The target is a DUF5615 domain-containing protein.

Target sequence: MKILVDVNLTPRWVGFLGEHGLVAVHWSSLGALNAKDEELLEAAIRGEYVLLTHDQDMGTLLALKQTTQPSVVLLRTSDLRPEVVGPKLVSILNDLREDLQAGALVVVEDERIRLRRLPI

Starting minibinder sequence: QLFIEALLRALEREGFEPSPAPPPGAVAIVVEPNELTIDFSGKPPPGSRVYFVSREEAERLLREARAAQ

Computed backbone of the complex, before any changes:
Amino acid sequence: MKILVDVNLTPRWVGFLGEHGLVAVHWSSLGALNAKDEELLEAAIRGEYVLLTHDQDMGTLLALKQTTQPSVVLLRTSDLRPEVVGPKLVSILNDLREDLQAGALVVVEDERIRLRRLPI
Amino acid sequence: QLFIEALLRALEREGFEPSPAPPPGAVAIVVEPNELTIDFSGKPPPGSRVYFVSREEAERLLREARAAQ
């Protein structure tokens, strides 16, 4: 499982996830910082990434496209810093590895985790 | 094995049953064919098939589901 970190999340996520055994890249190493959401989704499909994002519009795009990929993890917690939400996120990614490989939208909130199998 | 399936099997194996009302401090686990919700505030969507468990039970069930993968 490889993680693609959206442009609006700190590049520090790459190092944090790597320290926890999760291969990750930040969008800034692959494309333009002003890329549209569709471009990120397409890149995630081509590279077989799970897309990590804070952008709620990614869920809407998944619903419109009716695809089984890419899996998206939507961070909707009050704090997005790796040192704060990172241990929780790593636990979720490890627990849901098989579901994320099969195609899922996972929404992570402060008190709630939701998983919907794709297509949604 | 999918985590959603492993978690449902753990709930059933331990004899948990869906309940209409939350006890105080419960974690709500909602399992649907294509959707899982774990709500640590115990406030599930209305009309859901909901398992209410303690925080300690939730942690144990999650560990068991993870181990079954």

All structures and binding changes here are computed predictions, not measurements.

Problem: True or false: in trial 1, Leu2Lys with Leu36Ile would cost the starting binder some of its predicted binding.

Solution: True, predicted binding falls, so the starting design remains the baseline. Binder Leu2 rests against target Glu98 and Asp99, whereas Lys2 finds no lasting partner. Ile36 keeps the backbone hydrogen bond to target Leu115, but binder Phe3 and Asn34 lose theirs to target Asp99 and Arg117, respectively. Either mutation could be responsible.

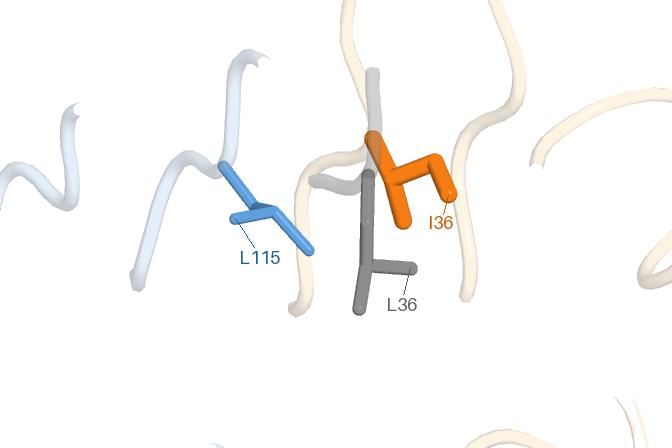
Leu36Ile is shown beside target Leu115, with the old side chain in gray, the new one in orange and the target in blue. Each close-up shows one of several predicted models, with close polar atoms joined by dashes; only those that persist from model to model count as bonds in the text.

Problem: Any binding penalty from Gln1Asp in trial 2?

Solution: Yes, a predicted penalty. Both the old and new residues only graze target Glu98, while binder Asn34 stops packing against target Arg117. Repulsion between the new aspartate and that glutamate is plausible, though so faint a contact is thin evidence.

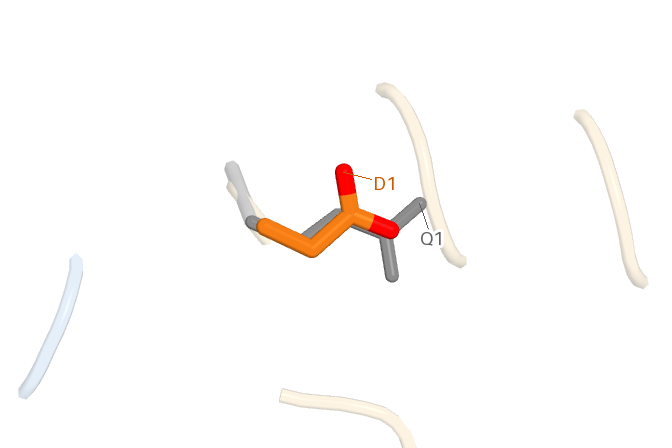
Gln1Asp is shown with the old binder laid onto the new pose and no target residue near enough to draw.

Problem: Could you tell me whether Phe3Asn with Asp39Arg, in trial 3, tends to improve or spoil binding?

Solution: It tends to spoil predicted binding badly, leaving no reliable bound arrangement. In the baseline, binder Phe3 lies against target Asp95 and Leu96, and binder Asp39 forms a salt bridge with target Arg112. Losing hydrophobic bulk and setting one arginine opposite another could both hurt.

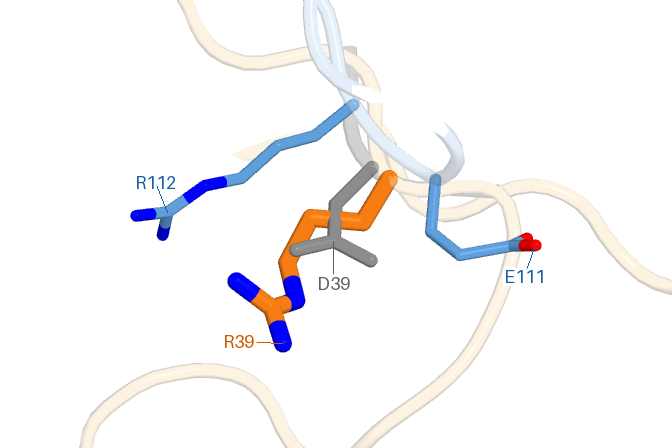
Asp39Arg is shown with target Glu111 and Arg112.

Problem: Explain whether trial 4, Ser41Tyr with Arg66Gln, gains or loses affinity compared with the baseline.

Solution: It loses much of its predicted affinity, and the binder's placement becomes uncertain. Ser41 only brushes target Glu111, but Arg66, in the binder's second helix, makes a salt bridge with target Asp95. Neutral glutamine cannot replace that charge pair, although the bulky tyrosine may share the blame.

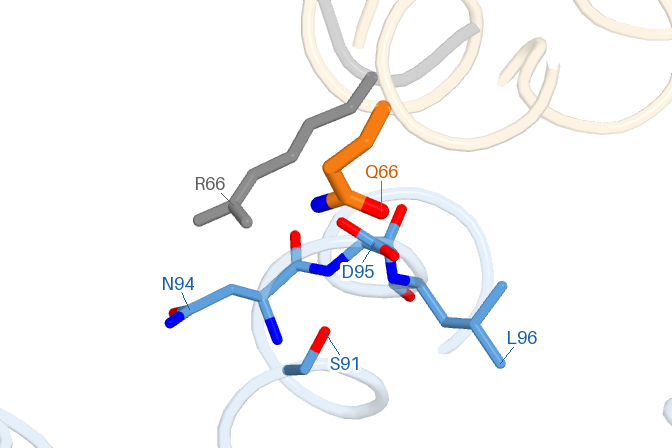
Arg66Gln, laid onto the earlier design's pose, is shown with target Ser91, Asn94, Asp95 and Leu96.

Problem: Is the binder improved by Pro33Asp in trial 5?

Solution: It appears not; modelled binding worsens. Pro33, in a binder loop, lightly touches target Arg117. Aspartate makes no stable contact despite its complementary charge, while binder Asn34 gains a hydrogen bond to that arginine's backbone. These contacts do not explain the loss; perhaps proline's rigidity helps shape the loop.

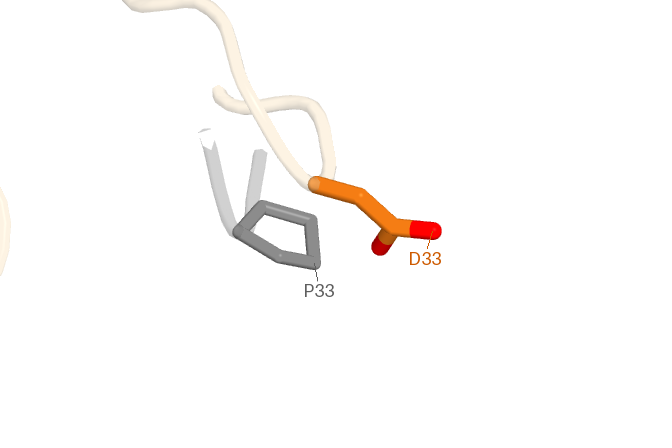
Pro33Asp is shown with no target residue close enough to draw.

Problem: True or false: in trial 6, Asn34Glu with Phe40Arg would cost the binder some of its predicted binding.

Solution: True, and the predicted loss is large, with no dependable pose remaining. Asn34 and Phe40 flank the binder's second strand, making backbone hydrogen bonds to target Arg117 and Glu111, respectively. Each new charge looks complementary to its partner, yet changing both ends may unsettle the pairing of binder and target strands.

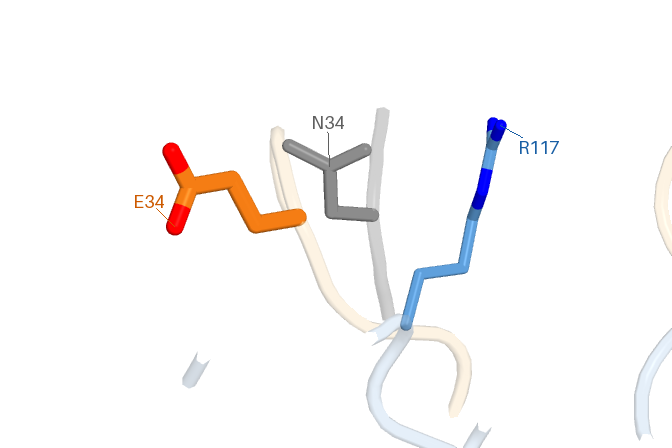
Asn34Glu, laid onto the earlier design's pose, is shown with target Arg117.

Problem: Any binding penalty from Leu36Gly in trial 7?

Solution: Yes, a heavy predicted penalty, and the binder no longer docks convincingly. Leu36 sits in the binder's second strand, hydrogen-bonded backbone to backbone with target Leu115. Glycine could make that bond, but its flexibility and lack of a side chain probably leave the strand poorly supported.

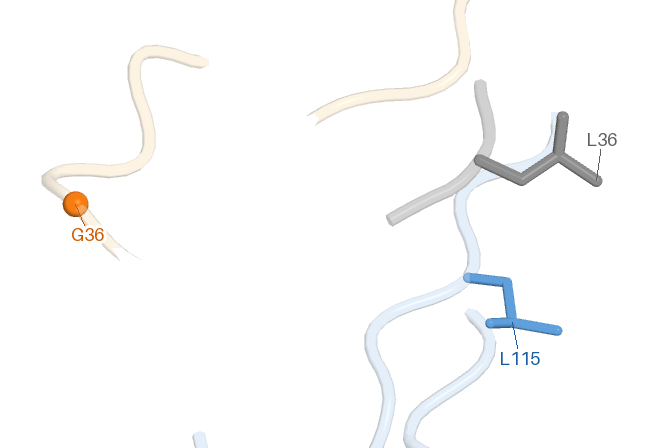
Leu36Gly, laid onto the earlier design's pose, is shown with target Leu115.

Problem: Could you let me know whether Phe3Met, in trial 8, tends to improve or spoil binding?

Solution: It tends to improve predicted binding, and Phe3Met joins the baseline. In the binder's first helix, methionine preserves phenylalanine's packing against target Asp95 and Leu96 and the backbone hydrogen bond to target Asp99. Binder Ile4 now reaches target Leu115, while binder Gln69 trades a hydrogen bond to target Asp95 for contact with target Glu98. A more flexible hydrophobic side chain may let the helix settle better.

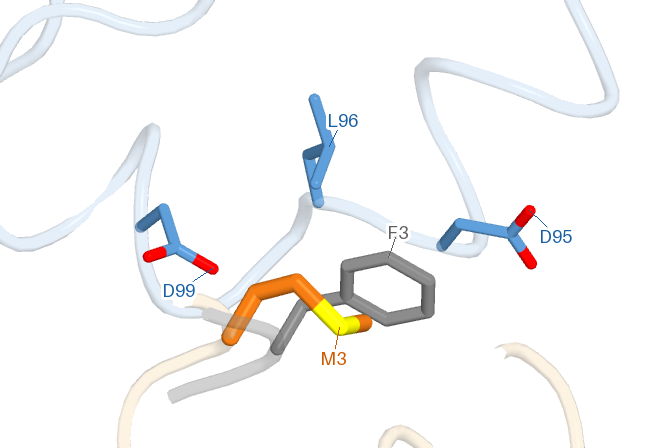
Phe3Met is shown with target Asp95, Leu96 and Asp99.

Problem: Explain whether trial 9, Thr37Glu, gains or loses affinity compared with the baseline.

Solution: It loses predicted affinity. Like threonine, glutamate at this strand position lies against target Arg112 and Arg114, and it adds a salt bridge to the former. However, binder Glu35 loses its bridge to target Arg114, and binder Phe40 and Gln69 come away from target Ile113 and Glu98. The new charge pair seems to cost more than it earns, perhaps partly because threonine's branched shape suits a strand.

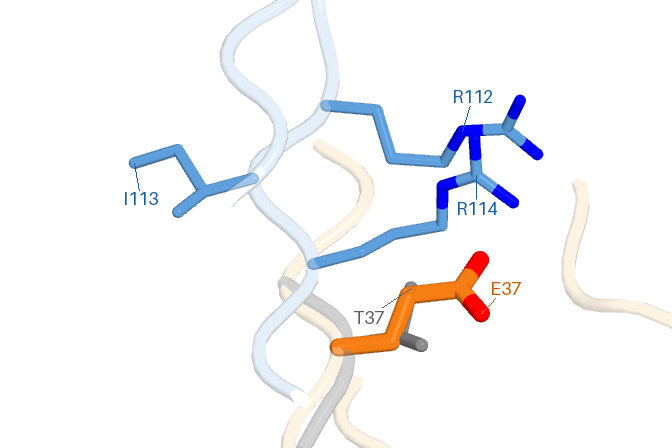
Thr37Glu is shown with target Arg112, Ile113 and Arg114.

Problem: Is the binder improved by Leu36Lys in trial 10?

Solution: It appears not; computed binding worsens sharply, and no trustworthy complex emerges. Lysine puts a charge where binder Leu36 pairs with target Leu115. That setting is probably too hydrophobic to accommodate it.

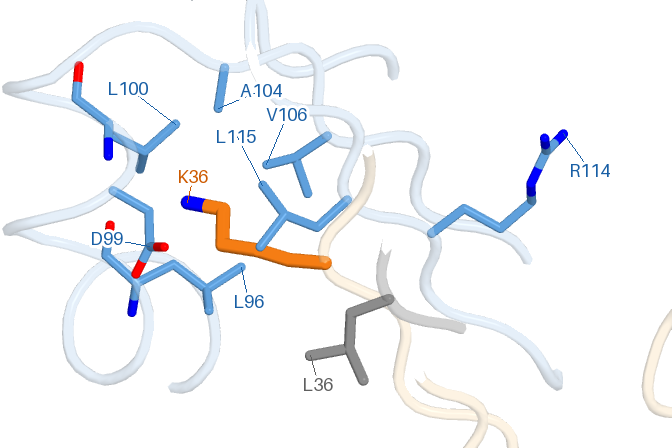
Leu36Lys, laid onto the earlier design's pose, is shown with target residues including Leu96, Leu100, Val106 and Leu115.

Problem: True or false: in trial 11, Leu36Trp with Gln69Tyr would cost the binder some of its predicted binding.

Solution: True, predicted binding drops steeply and the pose is in doubt. In the baseline, binder Leu36 pairs with target Leu115, and the binder's terminal Gln69 leans on target Glu98. Tryptophan is hydrophobic but may be too large for this strand position, though its effect cannot be separated from the tyrosine's.

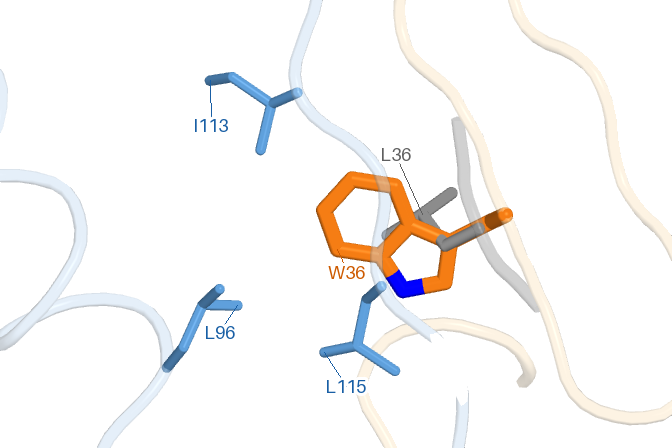
Leu36Trp is shown with target Leu96, Ile113 and Leu115.

Problem: Any binding penalty from Ser41Arg in trial 12?

Solution: None; it is a predicted bonus, and the mutation is carried forward. Serine in this binder loop hardly reaches target Glu111, whereas the longer arginine packs against it. Added contact and opposite charges plausibly outweigh the nearness of positive target Arg112, although no salt bridge appears.

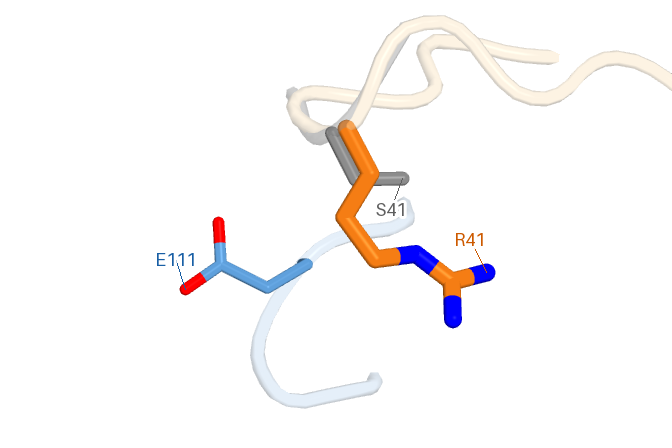
Ser41Arg is shown with target Glu111.

Problem: Could you tell me whether Ile4Met, in trial 13, tends to improve or spoil binding?

Solution: It seems to do neither in the prediction, so the baseline keeps Ile4. In the binder's first helix, isoleucine touches target Leu115 and Arg117, while methionine retains only the arginine. Binder Leu2 and Asn34 also lose packing against target Glu98 and Arg117. The contacts do not explain why these losses are tolerated.

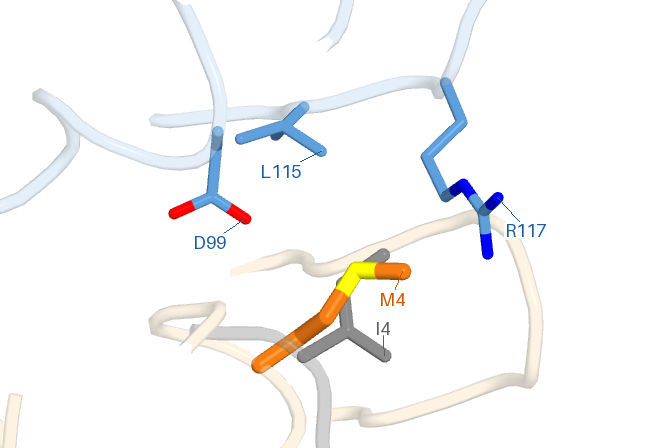
Ile4Met is shown with target Asp99, Leu115 and Arg117.

Problem: Explain whether trial 14, Gln1Arg with Leu2Ser, gains or loses affinity compared with the baseline.

Solution: It gains predicted affinity, and both mutations enter the baseline. Arg1, like glutamine, only skims target Glu98. Binder Leu2 lies against target Glu98, Asp99 and Arg117, whereas Ser2 hydrogen-bonds to the latter two. Binder Pro33 and Asn34 gain hydrogen bonds to target Arg117 as binder Ile4 leaves it, and binder Leu36 now nestles against target Leu115. A small hydroxyl side chain may suit this charged patch better than leucine, but neither mutation is tested alone.

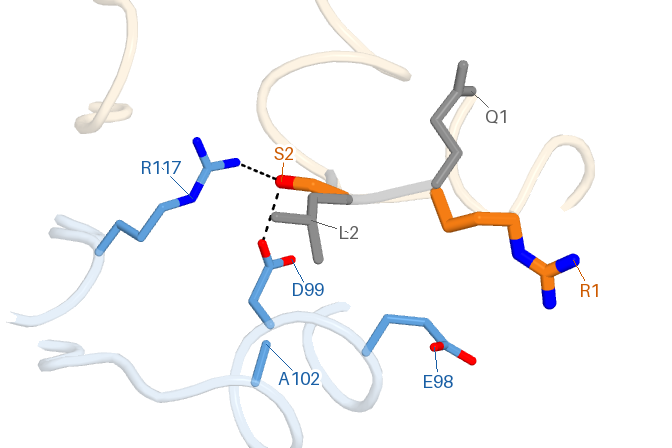
Leu2Ser and Gln1Arg are shown with target Glu98, Asp99, Ala102 and Arg117.

Problem: Is the binder improved by Phe40Leu in trial 15?

Solution: It appears not; predicted binding is far worse. Leucine keeps the backbone hydrogen bond and packing with target Glu111 but loses phenylalanine's contact with target Ile113. Binder Arg55 also loses its salt bridge to target Glu111. Hydrophobicity alone seems insufficient here, and the ring's size and shape probably matter.

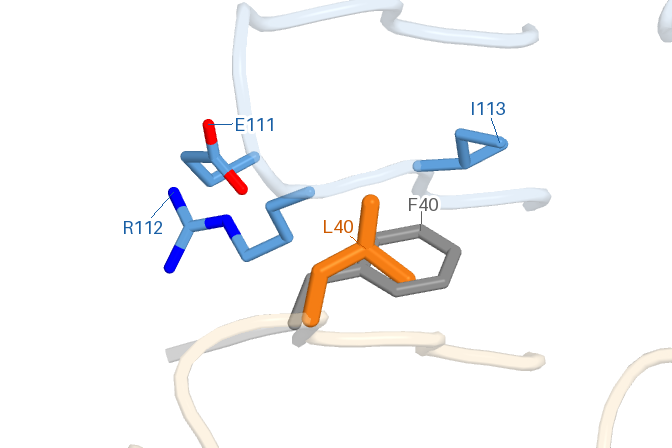
Phe40Leu is shown with target Glu111, Arg112 and Ile113.

Problem: True or false: in trial 16, Asp39Arg alone would cost the binder some of its predicted binding.

Solution: True, the predicted cost is severe. Arginine still lies against target Arg112, as aspartate does, but now brings like charges together, making repulsion a likely cause. Farther away, binder Ser2 loses its hydrogen bonds to target Asp99 and Arg117, and binder Glu5 loses its salt bridge to that same Arg117.

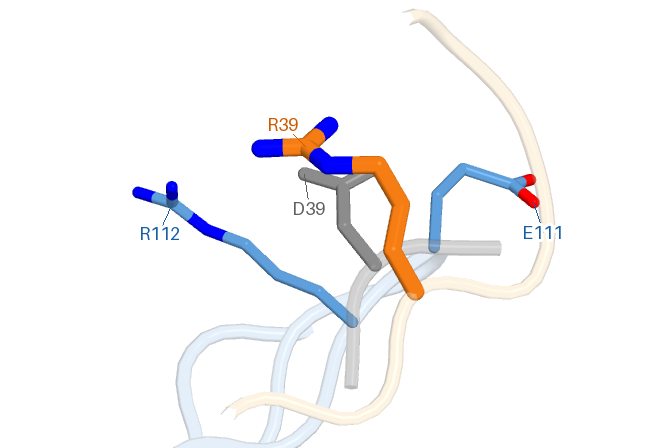
Asp39Arg is shown beside target Glu111 and Arg112.

Problem: Any binding penalty from Thr37Asp with Val50Ile in trial 17?

Solution: Yes, a large predicted penalty, with no credible binding mode left. In the baseline, binder Thr37 rests on target Arg112, while binder Val50 has no persistent target contact. Aspartate tends to suit strands poorly, which would fit the earlier setback with glutamate, but Val50Ile could also disturb the binder's fold.

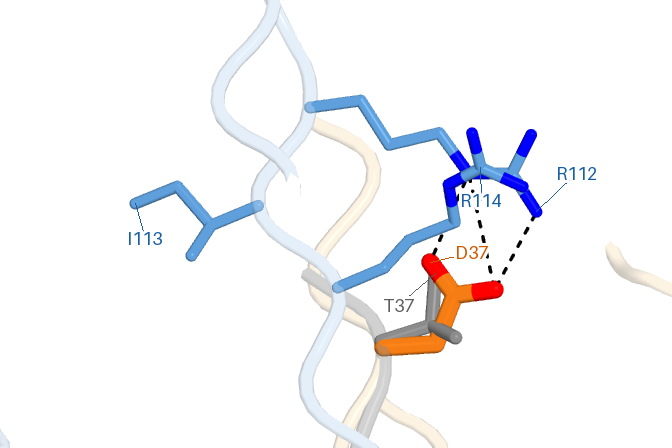
Thr37Asp is shown with target Arg112, Ile113 and Arg114.

Problem: Could you let me know whether Ser2Asn with Phe40His, in trial 18, tends to improve or spoil binding?

Solution: It tends to spoil predicted binding greatly, and the binder cannot be placed with confidence. Asparagine may not reproduce serine's hydrogen bonds to target Asp99 and Arg117. Histidine is smaller and more polar than the phenylalanine that covers target Glu111 and Ile113. Either change, or both, could account for the loss.

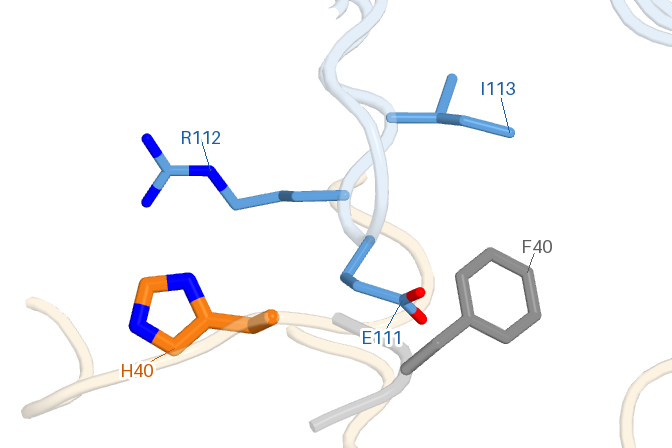
Phe40His, laid onto the earlier design's pose, is shown with target Glu111, Arg112 and Ile113.

The best design overall carries Gln1Arg, Leu2Ser, Phe3Met and Ser41Arg. It is predicted to bind far better than the start, with a confidently modelled interface.

Final sequence: RSMIEALLRALEREGFEPSPAPPPGAVAIVVEPNELTIDFRGKPPPGSRVYFVSREEAERLLREARAAQ

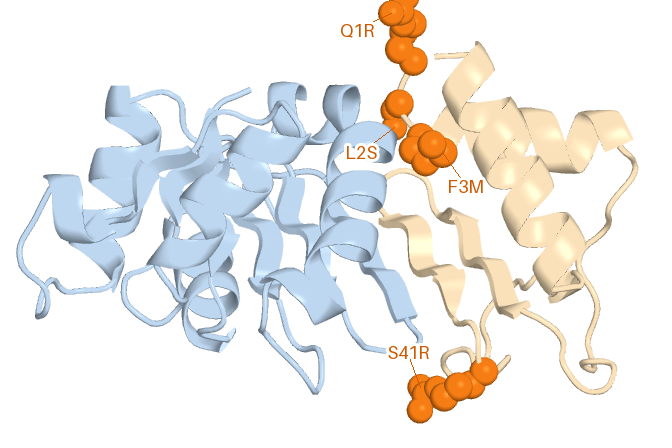
The final complex is shown with the target in pale blue, the binder in pale orange and the side chains that differ from the start as orange spheres.

The predictions favor a binder that pairs with the target's Glu111 to Arg117 stretch through the backbones of binder Asn34, Leu36, Ile38 and Phe40. Along this binder segment they prefer proline at 33, leucine at 36, threonine at 37 and phenylalanine at 40. Charges are matched locally: binder Glu35 and Asp39 face target Arg114 and Arg112, while binder Arg41 and Arg55 meet target Glu111.

Around the neighboring target helix, the predictions favor a flexible hydrophobic methionine at binder position 3 and a small hydrogen-bonding serine at 2, tested only alongside Arg1. Binder Ile4 adds hydrophobic contact with target Leu115, and binder Glu5 and Arg66 form salt bridges with target Arg117 and Asp95.

The changes to avoid in the binder are glycine or lysine at 36, a smaller side chain at 40, a positive charge at 39, and acidic residues at 1, 33 or 37. In these predictions, an opposite charge nearby on the target is not enough to make a charged mutation pay.